# Shaping a nanobody against the bacterial ribonuclease P protein

How does a binder grip a surface where greasy side chains lie among lysines and serines? It has to cover the nonpolar groups without leaving the polar ones short of partners. That is the problem at this site on the protein component of bacterial ribonuclease P, which spans helix, strand and loop. All structures and binding outcomes here are computed estimates, and none has been measured.

Target: MKNSITNKDFKKVLFSSKSLHVRDLLFYYDNQQSSSGISFIVSRKCGKAVLRNKFKRRCRSLYQKLYKNHSIKSAIIVKPLEPLDNNYSWNELSRSFELFYSKLSA

Starting nanobody: QVQLVESGGGLVQAGGSLRLSCAASGSTSGIDSRGWYRQAPGKQRELVAAISSSGLISYADSVKGRFTLSRDNAKNTVYLQMNSLKPEDTAVYYCNVLSRGRYWGQGTQVTVSS

Here is the predicted structure of the unmutated complex.
Amino acid sequence: MKNSITNKDFKKVLFSSKSLHVRDLLFYYDNQQSSSGISFIVSRKCGKAVLRNKFKRRCRSLYQKLYKNHSIKSAIIVKPLEPLDNNYSWNELSRSFELFYSKLSA
Amino acid sequence: QVQLVESGGGLVQAGGSLRLSCAASGSTSGIDSRGWYRQAPGKQRELVAAISSSGLISYADSVKGRFTLSRDNAKNTVYLQMNSLKPEDTAVYYCNVLSRGRYWGQGTQVTVSS
Repeated sequence: MKNSITNKDFKKVLFSSKSLHVRDLLFYYDNQQSSSGISFIVSRKCGKAVLRNKFKRRCRSLYQKLYKNHSIKSAIIVKPLEPLDNNYSWNELSRSFELFYSKLSA
Repeated sequence: QVQLVESGGGLVQAGGSLRLSCAASGSTSGIDSRGWYRQAPGKQRELVAAISSSGLISYADSVKGRFTLSRDNAKNTVYLQMNSLKPEDTAVYYCNVLSRGRYWGQGTQVTVSS
């Protein structure tokens, strides 16, 4: 299953100027249900490639679970606001995604 | 915190040109996009032109070929050159910076008379 969004959809999400700051993550999203998928703004300053790829993989998994549970068809861009490390737990990341969805649906 | 200073709006006849400027100051690290949005009376705010930190750029279809977005990273400033202005371009133009937060300028009125 493809989780990535196109460059067109990436620009649409980024330039919609919609954002939510949830715990240590920043989520960019659009107001309209035009596409689905997840993308990232994760610079080399956030950590080594292994850590960045682990972060992206976990976020993709959480996006798929929440997409199914809540029937949201919205493309999002996720940006970590703090450096990544090995101690960032799955439960903390999962909580951040659930809080994002809760705020988006309200 | 990001502060935005807009300038360059005004009244112009159809076919004319204006150049908008938006200078950003304060905590400007981590900017992901910058651009111009506009809102006409009774309408929703719409994208005019925007550029990402990596250089991805988008223009509204209604302004392609007439408006040009540029940036001067040394001055933390973006410009919108607006040529061949039409009455339909009349709106309040807002600059926007997207970073850790969403920041908008106060808006500058552009009025294009026929």

Residues are numbered sequentially along each chain, with no antibody scheme, and every change is to the binder. In the starting model, binder S33, A50, S52 and S58 gather around target F15, while binder D32 forms a salt bridge with target K79 and a hydrogen bond with target Y28.

## Design 1: G101R

Does G101R favor or disfavor complex formation, compared with the starting nanobody? It is predicted to favor it, and this design becomes the current lead.

The CDR3 glycine had no steady contact, and the arginine only grazes target S19. Next door, however, binder R100 gains backbone hydrogen bonds to target S19 and Y28 and settles against L26. Replacing a flexible glycine may steady the loop.

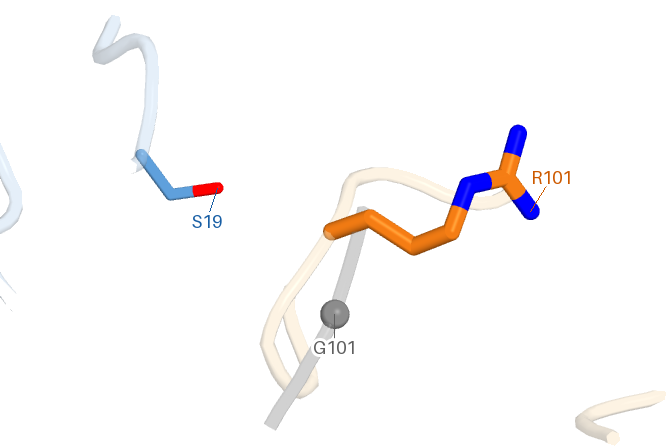
G101R near target S19, with the old side chain gray, the new one orange and target residues blue. Dashes in these pictures mark polar contacts in a single prediction; the discussion ignores those that don't recur across predictions.

## Design 2: R102Y

How does R102Y compare with the current lead in affinity? It is predicted to fall far short.

Binder R102 hydrogen-bonds to the backbone of target L14, F15 and S17 and rests against F15. With tyrosine, no reliable binding arrangement emerges. A rigid ring probably cannot reach those backbone groups as arginine does.

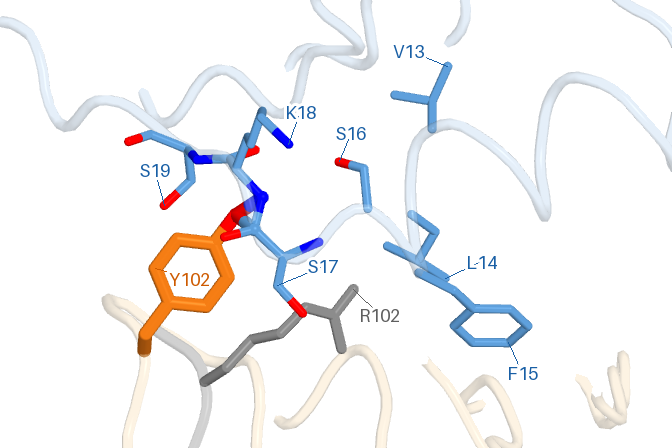
R102Y beside target residues V13 through S19.

## Design 3: A50G/S52V/R102G

Which way does binding move with A50G/S52V/R102G? Sharply downward, by prediction.

All three binder positions touched target F15, and the variant cannot be placed with confidence. The glycines remove packing surface and the arginine's hydrogen bonds, while valine adds a branch beside the ring. No single change can be blamed.

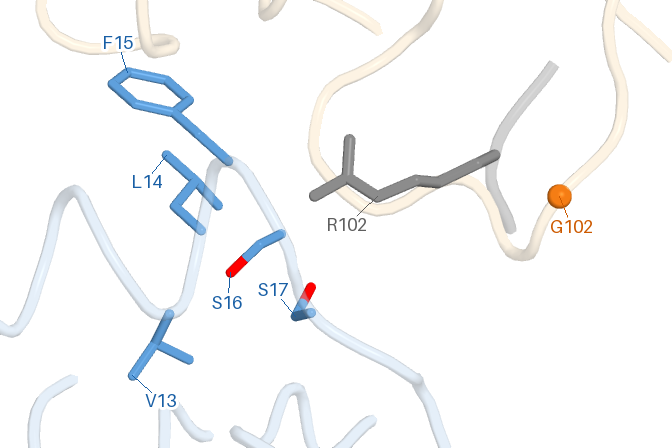
R102G, laid onto the earlier design's pose, with target V13 through S17.

## Design 4: S99T

Does S99T undermine what the current lead does well? No, its predicted binding keeps pace, though the lead is unchanged.

Binder S99 only brushed target Y28, whereas threonine bonds to it through its backbone. Binder R100 loses its own backbone bond to Y28, so this looks like a trade. New contacts from binder L47 to target F15 and binder R102 to target S17 bring no clear gain.

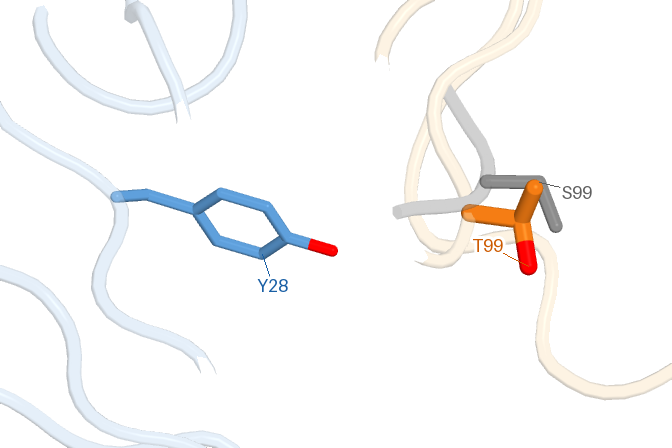
S99T beside target Y28.

## Design 5: G30S/R100E/R102T

Would I regret ordering G30S/R100E/R102T? Not on the prediction: binding improves, and all three changes carry forward.

In CDR1, S30 makes a backbone hydrogen bond to target K79, which the lead's glycine scarcely reached. E100 gives up the arginine's bonds and packing, only skimming target H21, L26 and L81. T102 exchanges the arginine's hold on the target backbone for a hydrogen bond to S19.

Elsewhere, binder L47 meets target F15, binder L98 meets target S17, and the backbone of binder S99 bonds to target Y28. Shedding two arginines may suit a lysine-rich target, but the credit belongs to the set.

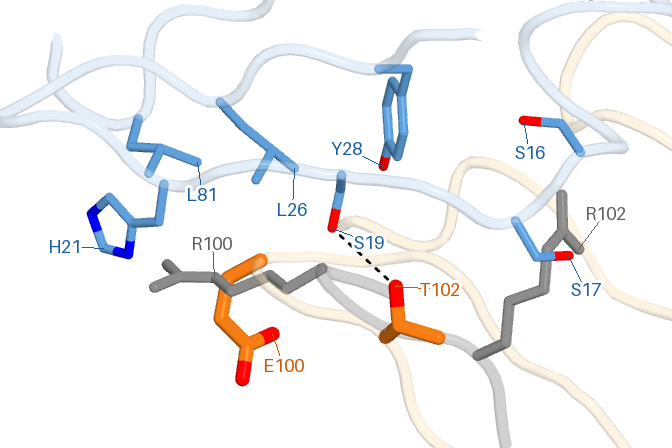
R100E/R102T among target S16, S17, S19, H21, L26, Y28 and L81.

## Design 6: S99R

Is complex formation helped or hindered by S99R? It is predicted to be severely hindered.

Binder S99 bonded to target Y28 through its backbone, and the arginine variant has no dependable pose. Since threonine was tolerated earlier, the trouble may be arginine's length, or its charge near target K79.

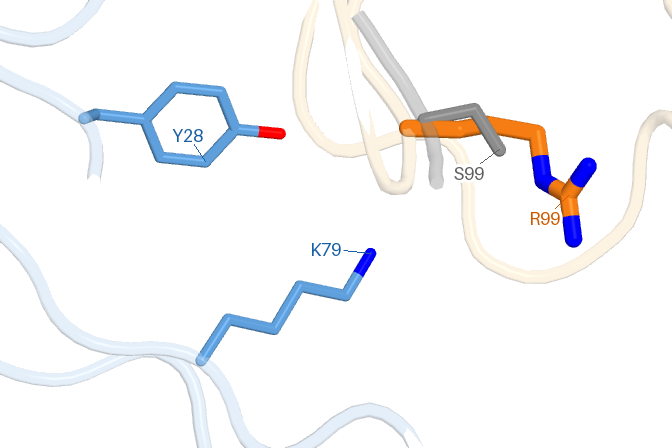
S99R, laid onto the earlier design's pose, with target Y28 and K79.

## Design 7: S30R

How does S30R measure up to the current lead? Its predicted affinity is far lower.

The serine's backbone bonded to target K79, and with arginine the modelled complex is uncertain. Arginine has the same backbone groups, so the contacts do not explain the drop.

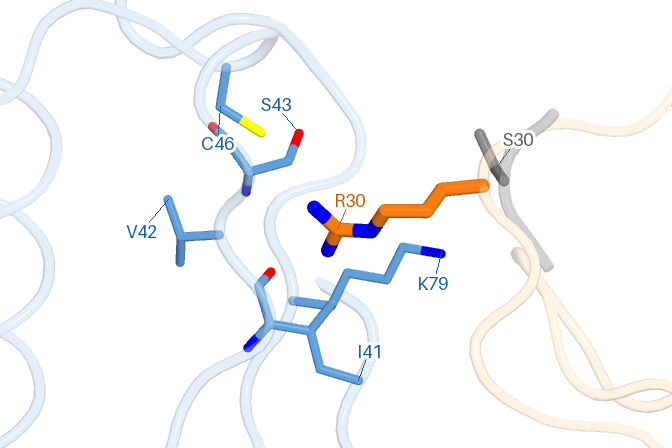
S30R, laid onto the earlier design's pose, with target I41, V42, S43, C46 and K79.

## Design 8: S33A

Where does S33A take binding? Upward in the prediction, making this the current lead.

Serine and alanine both lie against target L14 and F15. Alanine plausibly suits these nonpolar neighbors better because it brings no hydroxyl that needs a partner. Binder N96 also gains a hydrogen bond to target S17, while binder T102 loses its bond to target S19.

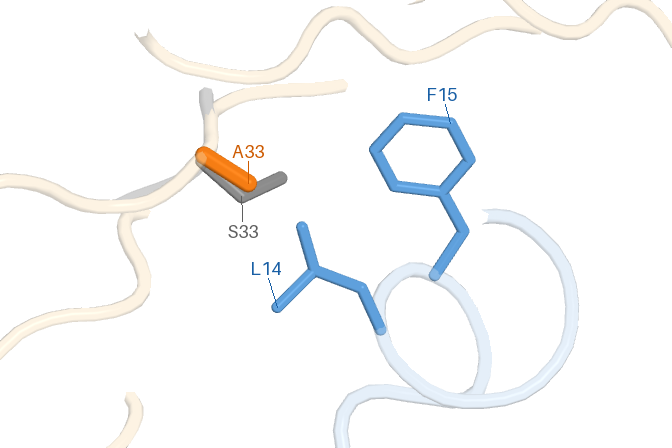
S33A against target L14 and F15.

## Design 9: A50I/I51H/S58E

Does A50I/I51H/S58E erode the current lead's hold? Yes, predicted binding is much weaker.

Binder I50 and E58 still contact target F15, H51 is as marginal there as the isoleucine was, and E58 adds a salt bridge to target K11. Despite this and smaller gains, binder A33 loses target L14 and binder L47 loses F15. Larger side chains may shift the ring's seating, though their effects cannot be separated here.

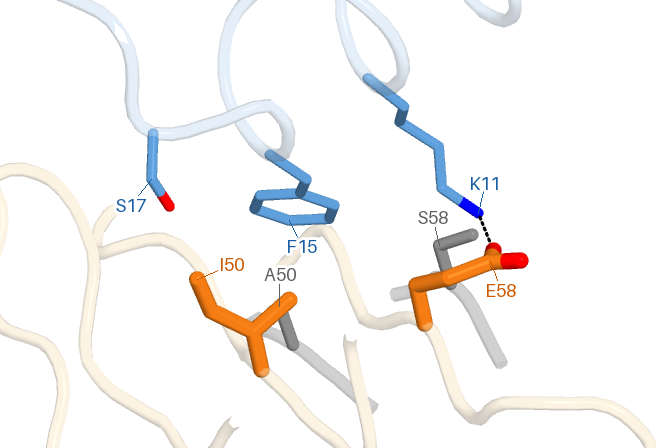
S58E and A50I with target K11, F15 and S17.

## Design 10: I57L/N96Y/S99D

Is I57L/N96Y/S99D an order I would come to regret? Probably, since predicted binding drops steeply.

Each original residue made a hydrogen bond: binder I57 through its backbone to target K11, N96 to target S17, and S99 through its backbone to target Y28. The variant finds no convincing fit. Tyrosine's bulk or aspartate's charge could be responsible, but neither is tested alone.

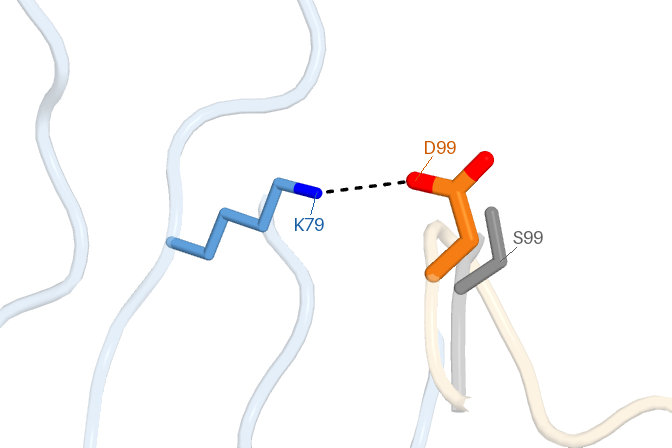
S99D near target K79.

## Design 11: S58W

Does S58W favor or disfavor the complex? The prediction strongly disfavors it.

Tryptophan touches target F15, as serine did. However, binder Y37 loses its bond to the F15 backbone, binder L47 leaves the ring, and binder N96 loses target S17. The large indole seems to keep its own contact at its neighbors' expense.

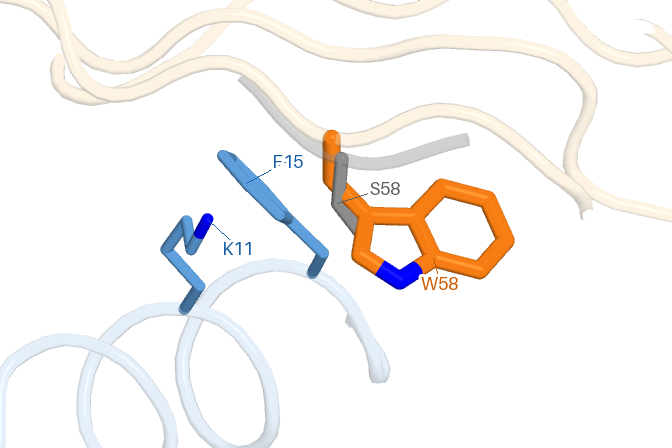
S58W beside target K11 and F15.

## Design 12: T102R

How does T102R compare with the current lead? Its expected affinity falls well below.

Binder T102 bonds to the backbone of target S17, and the restored arginine extends that to L14 and F15. Yet binder Y37 and N96 both lose S17, and binder L47 loses F15. Arginine served earlier designs, but here it apparently competes with the contacts that have since formed.

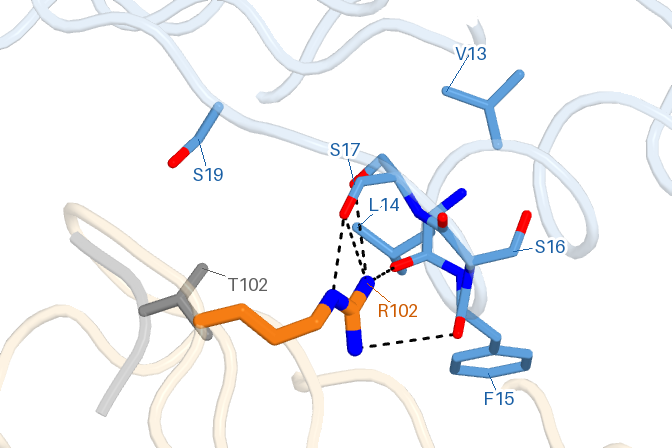
T102R with target V13, L14, F15, S16, S17 and S19.

## Design 13: L56F

In which direction does L56F move binding? Downward, according to the prediction.

In CDR2, leucine lies across N7, F10 and K11 of the target helix, while phenylalanine keeps only K11. Binder I57 loses its backbone bond to K11, and binder Y37 and L47 lose target S17 and F15, respectively. A flat ring probably follows this surface less well than a branched chain.

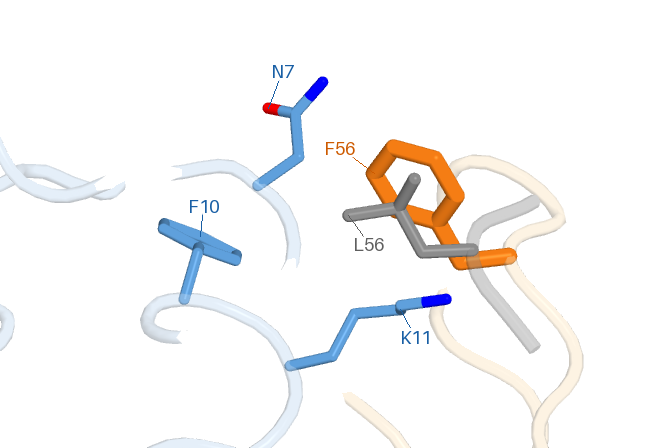
L56F beside target N7, F10 and K11.

## Design 14: A50I

Does A50I by itself undercut the current lead? Yes, it is predicted to weaken binding greatly.

Alanine's methyl group sits against target F15, and the isoleucine variant yields no trustworthy pose. Crowding is the likely cause. This change could account for the result of design 9, although that combination did retain a pose.

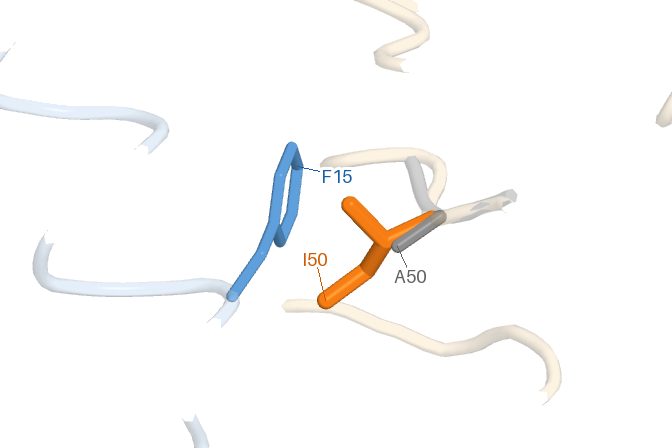
A50I, laid onto the earlier design's pose, with target F15.

## Design 15: S30R

Would I regret ordering S30R on the current lead, which now carries S33A? Not really: predicted binding is about the same, and the lead keeps its serine.

Arginine preserves the backbone bond to target K79 and adds nothing. The contacts do not show why design 7 fared so differently, so tolerance here may depend on the background or reflect uncertainty in the prediction.

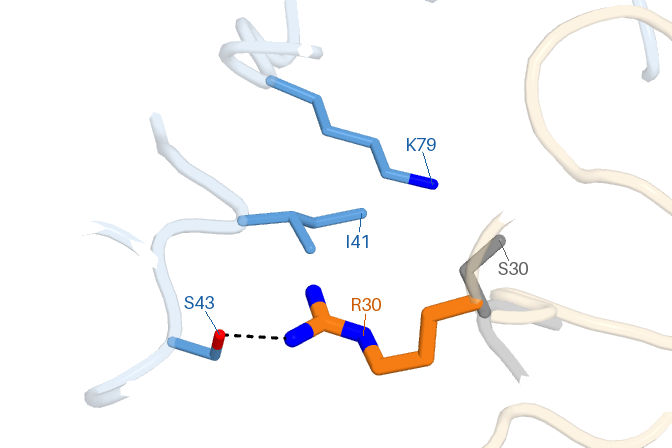
S30R near target I41, S43 and K79.

## Design 16: A50Y

Is complex formation favored with A50Y? No, it is predicted to be heavily disfavored.

Alanine's contact with target F15 gives way to a model with no settled binding position. As with isoleucine, there appears to be too little room.

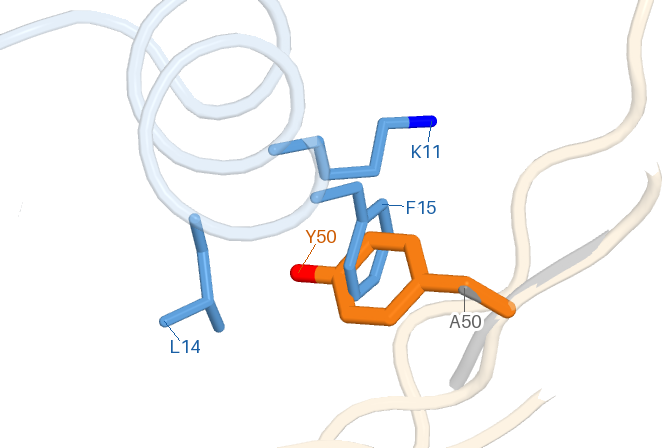
A50Y, laid onto the earlier design's pose, with target K11, L14 and F15.

## What does this target want from a binder?

The best design overall is design 8, carrying G30S/S33A/R100E/G101R/R102T. It is predicted to bind far better than the start, with a confidently modelled interface.

Final nanobody: QVQLVESGGGLVQAGGSLRLSCAASGSTSSIDARGWYRQAPGKQRELVAAISSSGLISYADSVKGRFTLSRDNAKNTVYLQMNSLKPEDTAVYYCNVLSERTYWGQGTQVTVSS

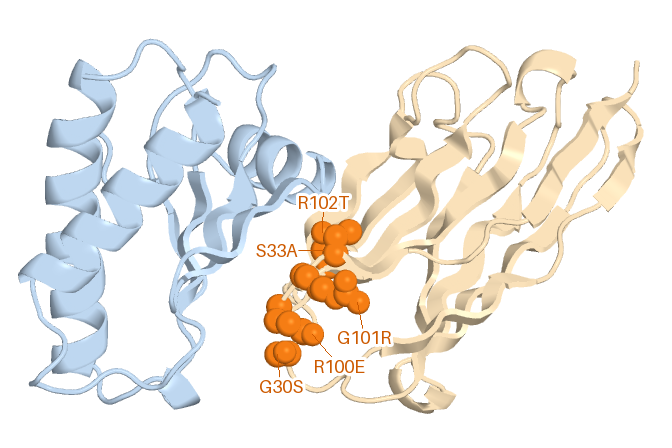
The final complex, with the target pale blue, the binder pale orange and the changed side chains as orange spheres.

The predictions favor a close-fitting pocket for target F15, with small side chains at binder 33, 50, 52 and 58 and framework Y37 and L47 completing it. Alanine is favored at 33 and 50, and leucine over phenylalanine at 56, along the target helix.

Around that core, they favor compact polar partners. Binder Y37, N96 and T102 hydrogen-bond to target S17. Binder D32, never varied, pairs with target K79 and Y28, and the backbones of binder 30, 57 and 99 bond to target K79, K11 and Y28, respectively. Arginine is preferred to glycine at 101, probably for its effect on the loop.

They disfavor bulk at 50 and 58, arginine at 99, tyrosine at 102, and a return to arginine there once the S17 network has formed. Extra contacts from one side chain bring no predicted benefit when they cost its neighbors their hold on target F15 and S17.